The target was MLP-like protein 329: MATSGTYVTEVPLKGSADKHYKRWRDENHLFPDAIGHHIQGVTVHDGEWDSHEAIKIWNYTCDGKPEVFKERKEIDDENMVITFRGLEGHVMEQLKVYDLIYQFSQKSPDDIVCKITMIWEKRTDDSPEPSNYMKFLKSVVADMDEHVLKA

The starting nanobody, numbered sequentially along its chain, was: QVQLVESGGGVVQAGGSLRLSCAASGSISSIYVMAWYRQAPGNVRRLVAAIFIIGGPTNYEDSVRGRFTISRDNAENTVSLQMNSLKPEDTAIYYCNVYYTPSDGDKFRDSWGQGTQVTVSS

The predicted pose of the binder on its target:
């Protein structure tokens, strides 16, 4: 049976797609101050905050567990898509593929949606499906909304 | 391969203080997280405090925020938990946890201490 899959969900947000996109594209250094109960730190390992293929390390808490995630960022300005390709971390102990794709779309002058796509593959048949991580990602996107609106 | 040595547990009166220490030794290239968890009888093991070595941020369980302080000692592979204003509900076995890369590998791994008992009497 398939040991890989794709989760897709949408999170409704307020304001401008451009501002939300910029926060996720270039401004991850603002996450700890804005949503520090989810994200305790973000560090550039290689490149710059706004660089295509920058490598970053995320310090976060998911389901009461402090975790680390190392990723390579891909930027698609034409479609307003930011992808974090999983390289290493707690989640990668169970998954050999873990890619996170965020797309921002303006629905009306004050309403946008963020489509979260998670592409995943288990390391073994015994590995759990990563549904708790999708729930976490939804919370991060939703909670960042308030802080992007204040800008 | 990696050994965690916990110390500092014991019996203390409510309102008192204890300081836990955990030293990690062995085949370590880098440490990314050092944390303390606790487990009371009949309960699951829960995070108490964590320190992220890269960047240095800390995280605390709500019930200990302001009373407990996690810190890294001068030796980078040692973490301490200063526990002030102790309450009977803090009674538990406290476990050290580290997330690291070994010297002879490049994959992230967890290691756990054997635990140290903290008992707070009223």
């Amino acid at each position: 049976m398939a040991t890989s899959g794709t989760y897709v969900t949408e999170v409704p947000l307020k304001g401008s797609a451009d501002k939300h996109y910029k926060r996720w594209r270039d401004e991850n250094h603002l996450f700890p101050d804005a949503i520090g109960h989810h994200i305790q730190g973000v560090t550039v390992h290689d490149g710059e905050w706004d660089s295509h293929e920058a490598i970053k390390i995320w310090n976060y808490t998911c389901d009461g567990k402090p975790e680390v995630f190392k990723e390579r960022k891909e930027i698609d300005d034409e479609n307003m898509v930011i992808t974090f390709r999983g390289l290493e971390g707690h989640v990668m102990e169970q998954l050999k593929v873990y890619d996170l794709i965020y797309q921002f779309s303006q629905k009306s002058p004050d309403d946008i949606v963020c489509k979260i796509t998670m592409i995943w593959e288990k390391r073994t048949d015994d590995s759990p499906e990563p549904s708790n991580y999708m729930k976490f990602l939804k919370s991060v996107v939703a909670d960042m909304d308030e802080h992007v609106l204040k800008a | 391969q990696v050994q965690l040595v916990e110390s500092g547990g014991g019996v203390v009166q409510a309102g008192g203080s204890l300081r836990l220490s955990c030293a990690a030794s062995g085949s370590i290239s880098s440490i990314y997280v050092m944390a303390w968890y606790r487990q009371a009888p009949g309960n699951v093991r829960r995070l108490v405090a964590a320190i992220f070595i890269i960047g240095g941020p800390t995280n605390y369980e709500d019930s200990v925020r302001g009373r407990f302080t996690i810190s890294r000692d001068n030796a980078e592979n040692t973490v301490s938990l200063q526990m002030n204003s102790l309450k009977p509900e803090d009674t538990a076995i406290y476990y050290c946890n580290v997330y690291y890369t070994p010297s002879d590998g490049d994959k992230f791994r967890d290691s756990w201490g054997q635990g140290t008992q903290v008992t707070v009497s009223s």

All structures and effects on binding below are a computer model's best guesses, not measurements.

## Mutant 1: four CDR positions

The first mutant changed the nanobody's phenylalanine 52 to proline, proline 57 to arginine, tyrosine 99 to phenylalanine and arginine 109 to glycine. Predicted binding was far worse than that of the starting design, the initial baseline.

Phe52 had rested against the target's Gln40, Asn59, Pro66 and Val68, while Tyr99 had supplied hydrogen bonds. The mutant could not be placed reliably on the target, and this result alone could not single out a culprit.

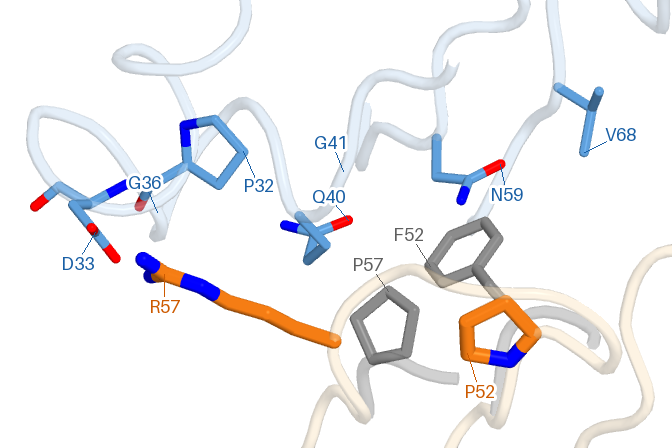
Phenylalanine 52 to proline and proline 57 to arginine, overlaid on the baseline pose near target Gln40, Asn59 and Val68, with old side chains gray, new ones orange and target residues blue. Each close-up shows one of several predicted models, with close polar atoms joined by dashes; the text follows the consensus of the predictions, so the two can differ.

## Mutant 2: position 54

Here was the deal with isoleucine 54 to tyrosine: it was predicted to bind worse. In CDR2, Ile54 had touched target Thr43 and made a backbone hydrogen bond to target Asn59. No dependable pose emerged with tyrosine, whose ring may have been too bulky to sit against these strands.

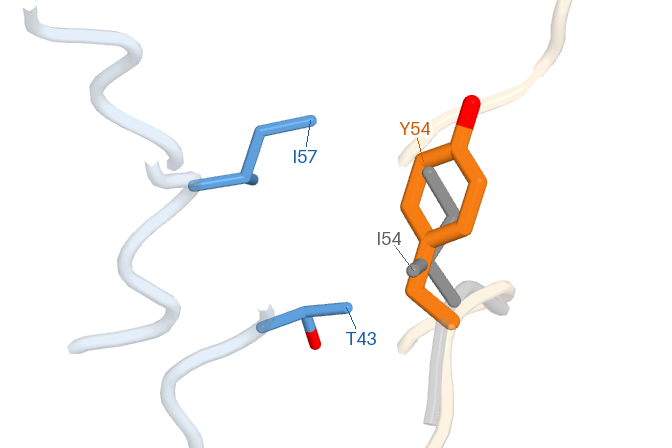
Isoleucine 54 to tyrosine, overlaid on the baseline pose beside target Thr43 and Ile57.

## Mutant 3: position 50

Changing alanine 50 to methionine made for a worse predicted binder. Ala50 was one of several nanobody residues gathered around target Pro66. The mutant's placement was uncertain, but a long methionine could have crowded that arrangement.

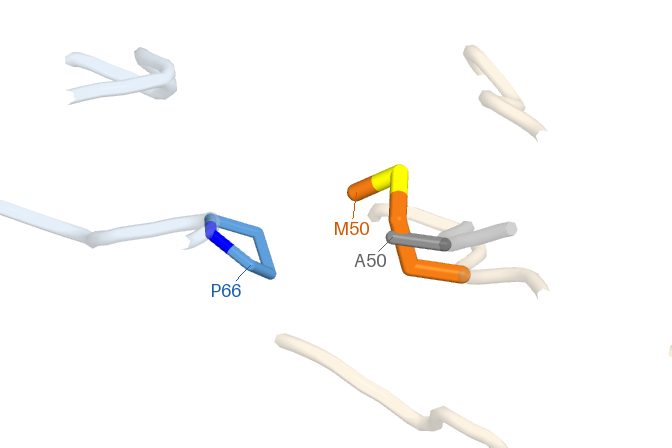
Alanine 50 to methionine, beside target Pro66.

## Mutant 4: position 33

Following the substitution of valine 33 to alanine, the nanobody was expected to bind more weakly. Val33, in CDR1, had also leaned on target Pro66. Trimming it probably removed useful nonpolar contact with the proline ring, though there was no trustworthy pose to confirm this.

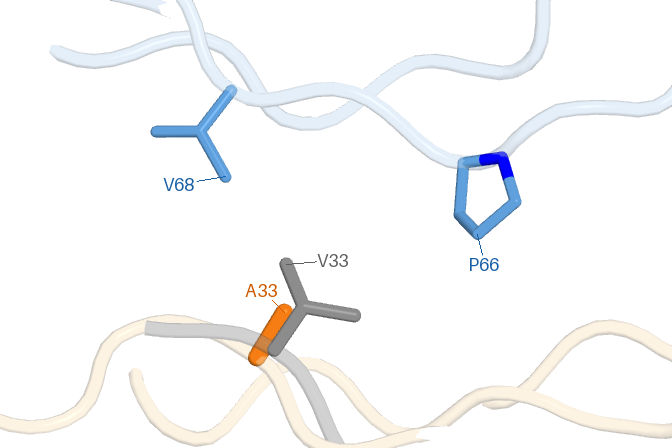
Valine 33 to alanine, near target Pro66 and Val68.

## Mutant 5: position 99

With tyrosine 99 to phenylalanine alone, computed binding was far worse than the baseline's. This CDR3 tyrosine had lain against the target's Val68, Gly89 and His90, hydrogen bonding to Glu93 and to the backbone of Gly89 and His90.

Phenylalanine keeps the ring and lacks only the hydroxyl, yet the model could no longer settle on a complex. That suggested the hydroxyl was an important polar anchor, and its loss could have been enough to explain the first mutant.

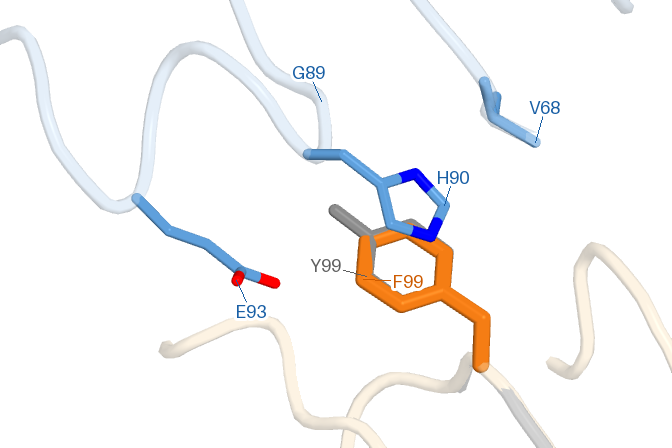
Tyrosine 99 to phenylalanine, overlaid on the baseline pose among target Val68, Gly89, His90 and Glu93.

## Mutant 6: all three CDRs

This mutant combined valine 33 to isoleucine, proline 57 to threonine, lysine 107 to arginine and aspartate 110 to glutamate. The upshot: it was predicted to bind better.

Ile33 reached beyond target Pro66 to Glu67 and Val68. Thr57 stayed against target Gln40 and added a hydrogen bond to its backbone, something proline cannot donate. Arg107 only grazed target Glu88, giving up lysine's salt bridge, and Glu110 remained near the like-charged target Glu93. No single substitution could take the credit, and all four entered the new baseline.

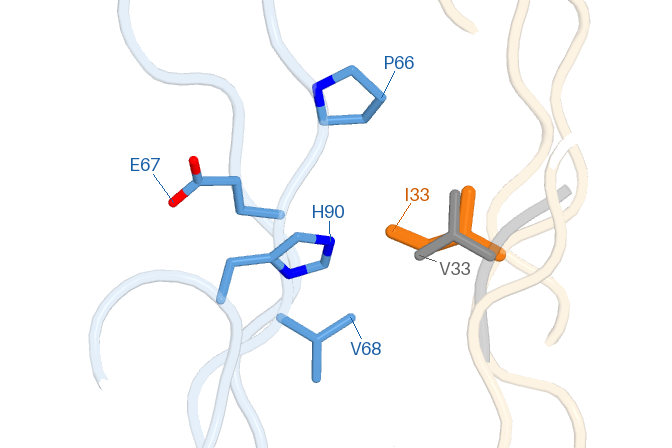
Valine 33 to isoleucine, with target Pro66, Glu67, Val68 and His90.

## Mutant 7: position 52

In the model, phenylalanine 52 to asparagine made for a worse binder. The ring had spanned target Gln40, Asn59 and Pro66, whereas asparagine reached only Gln40. It formed a hydrogen bond there, and others appeared elsewhere, but these apparently did not make up for the lost aromatic surface.

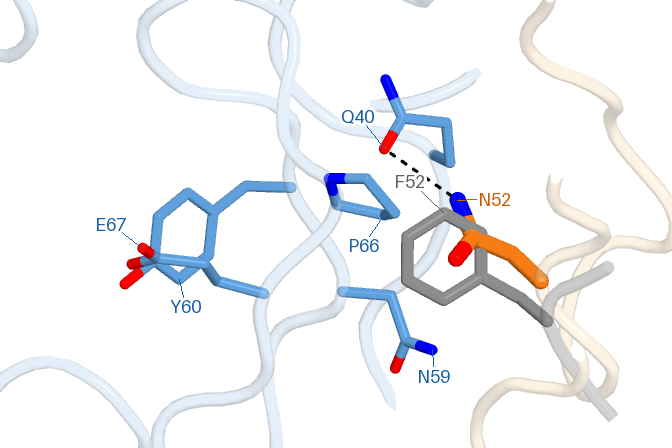
Phenylalanine 52 to asparagine, near target Gln40, Asn59 and Pro66.

## Mutant 8: serine at 52

After the substitution of phenylalanine 52 to serine, the nanobody was predicted to bind far more weakly. No convincing complex emerged. A small polar side chain presumably left bare the patch that the ring had covered.

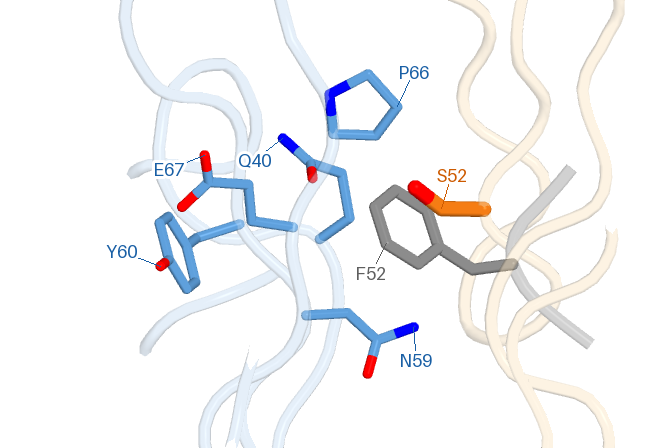
Phenylalanine 52 to serine, near target Gln40, Asn59 and Pro66.

## Mutant 9: position 108

Modelled binding after phenylalanine 108 to leucine was far worse than the baseline's. In CDR3, Phe108 had covered target Val68, Lys70, Glu88 and Gly89, with a backbone hydrogen bond to Glu88. Leucine left the pose unresolved, hinting that this surface needed a broad, flat ring and that hydrophobicity alone was not enough.

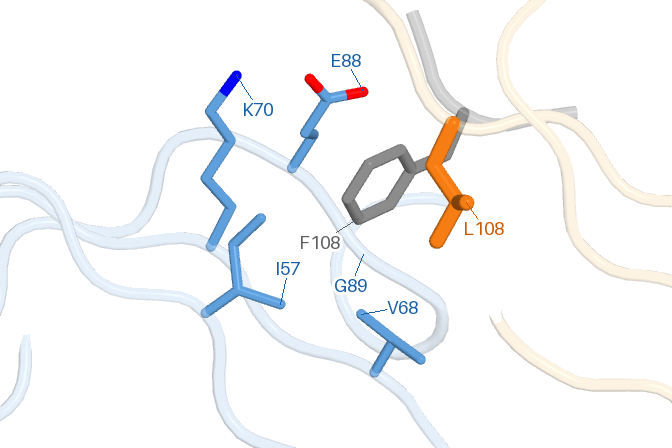
Phenylalanine 108 to leucine, overlaid on the baseline pose by target Val68, Lys70, Glu88 and Gly89.

## Mutant 10: threonine at 52

Here was the story with phenylalanine 52 to threonine: it was expected to bind far worse. As with serine, the nanobody found no reliable position. Threonine's extra methyl group seemed a poor replacement for a ring stretching from target Gln40 to Pro66.

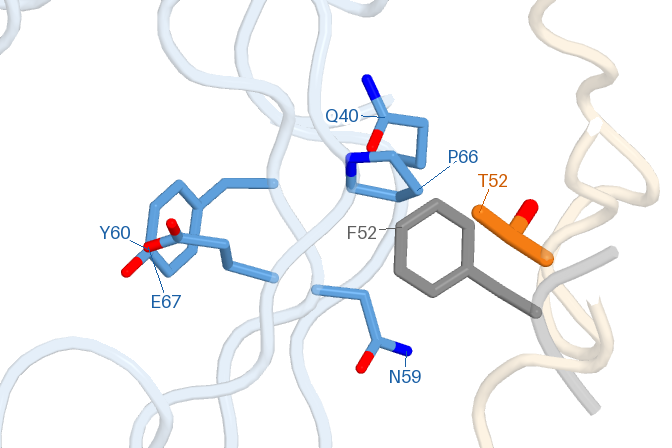
Phenylalanine 52 to threonine, near target Gln40, Asn59 and Pro66.

## Mutant 11: CDR2 and CDR3

Together, alanine 50 to leucine, phenylalanine 52 to serine, aspartate 106 to histidine and glutamate 110 to leucine made for essentially unchanged predicted binding. The baseline stayed as it was.

The nanobody shifted on the target. Leu50, Ser52 and Thr57 all met target Pro66, His106 made a backbone hydrogen bond to target Lys70, and Leu110 removed a negative charge near target Glu93. Meanwhile, the nanobody's Asn59 lost its hydrogen bond to target Thr61. Since Ser52 alone had been so damaging, its companions presumably compensated in this altered pose.

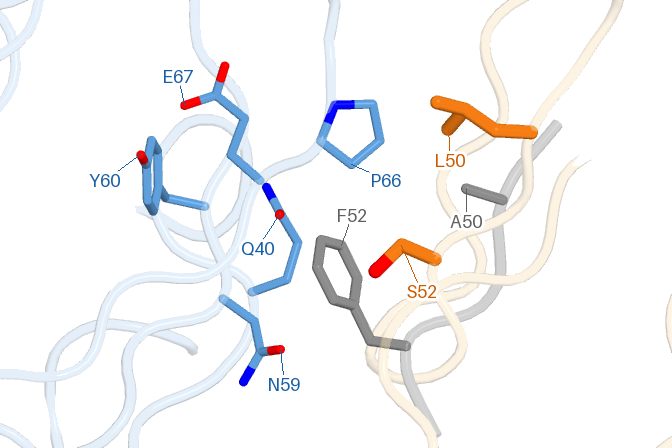
Phenylalanine 52 to serine and alanine 50 to leucine, with target Gln40, Asn59 and Pro66.

## Mutant 12: isoleucine at 99

Following tyrosine 99 to isoleucine, the nanobody was computed to bind far more weakly. Isoleucine offered neither the ring that had lain against target Val68, Gly89 and His90 nor a hydroxyl for the His90 backbone. Its placement was uncertain, consistent with a specific need for tyrosine.

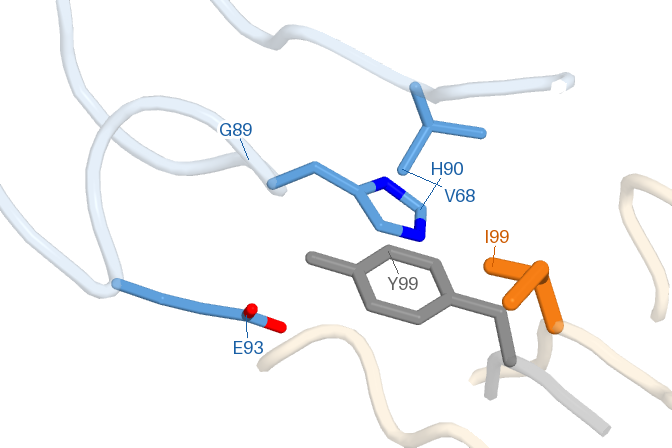
Tyrosine 99 to isoleucine, among target Val68, Gly89, His90 and Glu93.

## Mutant 13: aspartate at 54

Predicted binding after isoleucine 54 to aspartate fell below the baseline's. Ile54 had touched target Thr43, but aspartate found no lasting partner. Phe52 also lost target Pro66 and Phe108 lost target Lys70, although Tyr99 regained its bond to target Glu93. Together with the earlier tyrosine at 54, this suggested that a medium-sized nonpolar side chain fitted best.

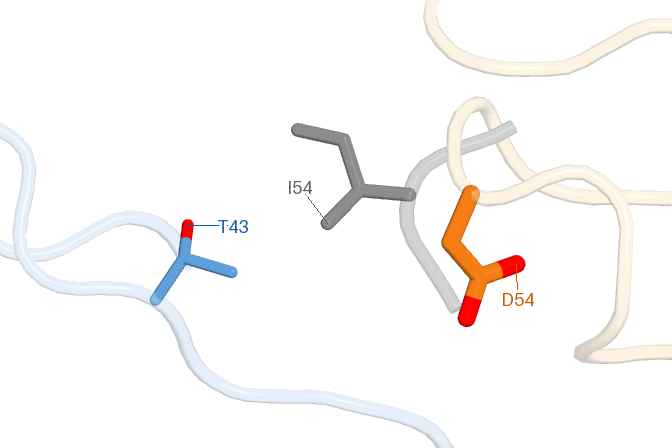
Isoleucine 54 to aspartate, beside target Thr43.

## Mutant 14: tryptophan at 52

Here was the deal with phenylalanine 52 to tryptophan: it was predicted to bind far better, and it became the baseline.

Trp52 kept the contacts with target Gln40, Asn59 and Pro66, reached Tyr60 and hydrogen bonded to the backbone of Glu67. Its indole offers both a wider face and an NH donor, which likely suited a strand with backbone available for bonding. Nearby, Ile54 and Thr57 gained hydrogen bonds to target Asn59. Ile33 and Phe108 drew away from target Val68, and Phe108 from Lys70, apparently an affordable price.

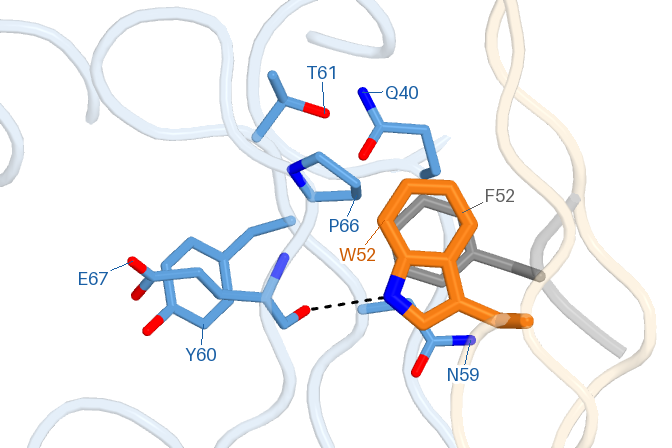
Phenylalanine 52 to tryptophan, with target Gln40, Asn59, Tyr60, Pro66 and Glu67.

## Mutant 15: position 53

Changing isoleucine 53 to proline made for a far worse modelled binder. Neither residue held a steady contact with the target, but both neighbors suffered. Trp52 lost target Tyr60, and Ile54 lost target Ile57 along with its backbone hydrogen bond to target Asn59. Proline restricts backbone geometry, so it probably distorted CDR2.

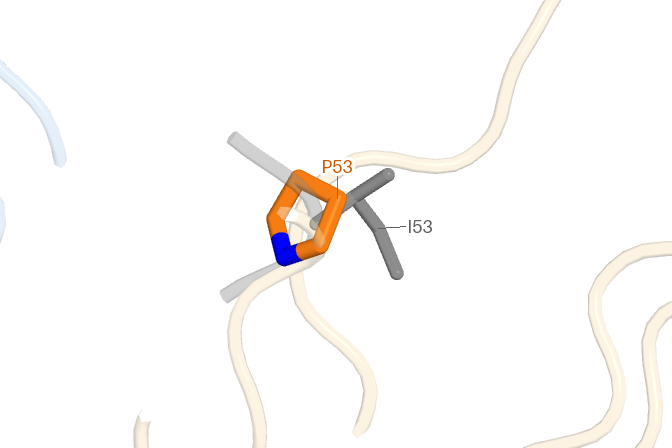
Isoleucine 53 to proline, with no target residue close enough to show.

## Mutant 16: position 33 revisited

Following the reversal of isoleucine 33 to valine, the nanobody was expected to bind more strongly, and this became the baseline. Valine kept target Pro66 and gave up Glu67, so the contacts did not explain the gain. Ile33 had arrived in a successful group of substitutions, but with Trp52 present, the original residue fared better.

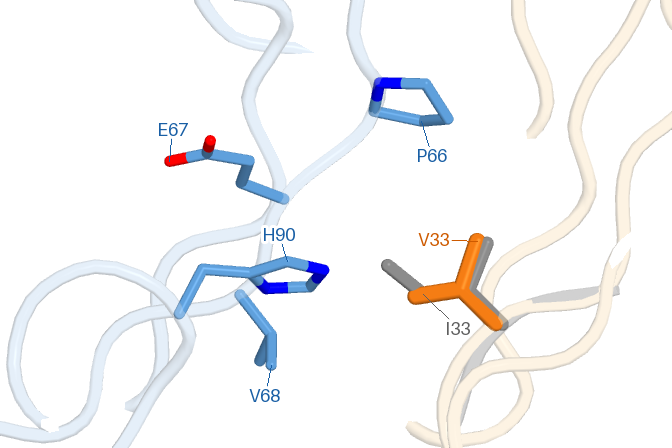
Isoleucine 33 to valine, with target Pro66, Glu67, Val68 and His90.

## Mutant 17: position 110

Computed binding after glutamate 110 to histidine was far worse than the baseline's. By this stage, Glu110 formed a salt bridge with target Lys65. Histidine traded it for a hydrogen bond to target Glu93, which apparently could not replace the attraction between opposite charges.

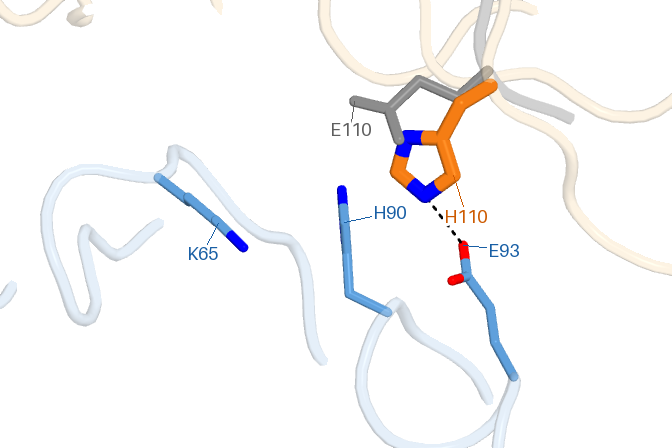
Glutamate 110 to histidine, near target Lys65, His90 and Glu93.

## What the predictions favored

The best design was mutant 16, predicted to bind far better than the start. It carried phenylalanine 52 to tryptophan, proline 57 to threonine, lysine 107 to arginine and aspartate 110 to glutamate.

Its sequence was: QVQLVESGGGVVQAGGSLRLSCAASGSISSIYVMAWYRQAPGNVRRLVAAIWIIGGTTNYEDSVRGRFTISRDNAENTVSLQMNSLKPEDTAIYYCNVYYTPSDGDRFRESWGQGTQVTVSS

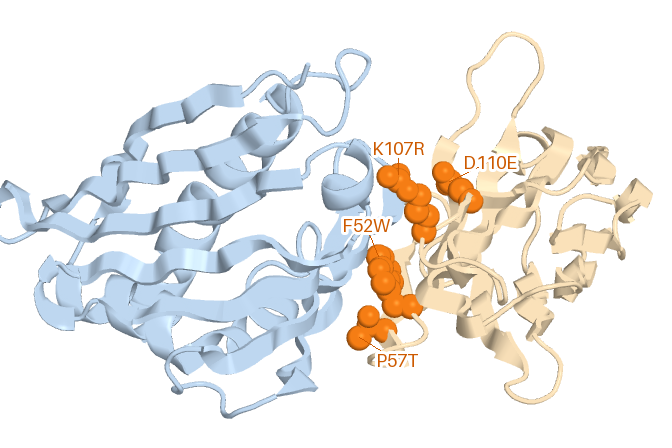
The final complex, with the target pale blue, the nanobody pale orange and side chains that differ from the start as orange spheres.

The predictions favored an interface carried by three aromatic nanobody residues. Trp52 covered the target from Gln40 to Pro66 and bonded to the Glu67 backbone, Tyr99 bonded to the backbone of target His90, and Phe108 lay against target Glu88 and Glu93.

Around them, the model preferred compact nonpolar side chains, with Val33 and Ala50 joining framework Leu47 around target Pro66, and Ile54 against target Thr43 and Ile57. Polar support came from Glu110 pairing with target Lys65, and from the nanobody's Thr57 and Asn59 bonding to target Asn59 and Thr61, respectively, though those two positions were never tested alone.

The changes to avoid, by these predictions, were removing the hydroxyl at 99, the ring at 108 or the negative charge at 110, and putting alanine at 33, proline at 53, or tyrosine or aspartate at 54. Shrinking residue 52 or enlarging residue 50 was also costly alone, and broke even only in a combination that shifted the pose.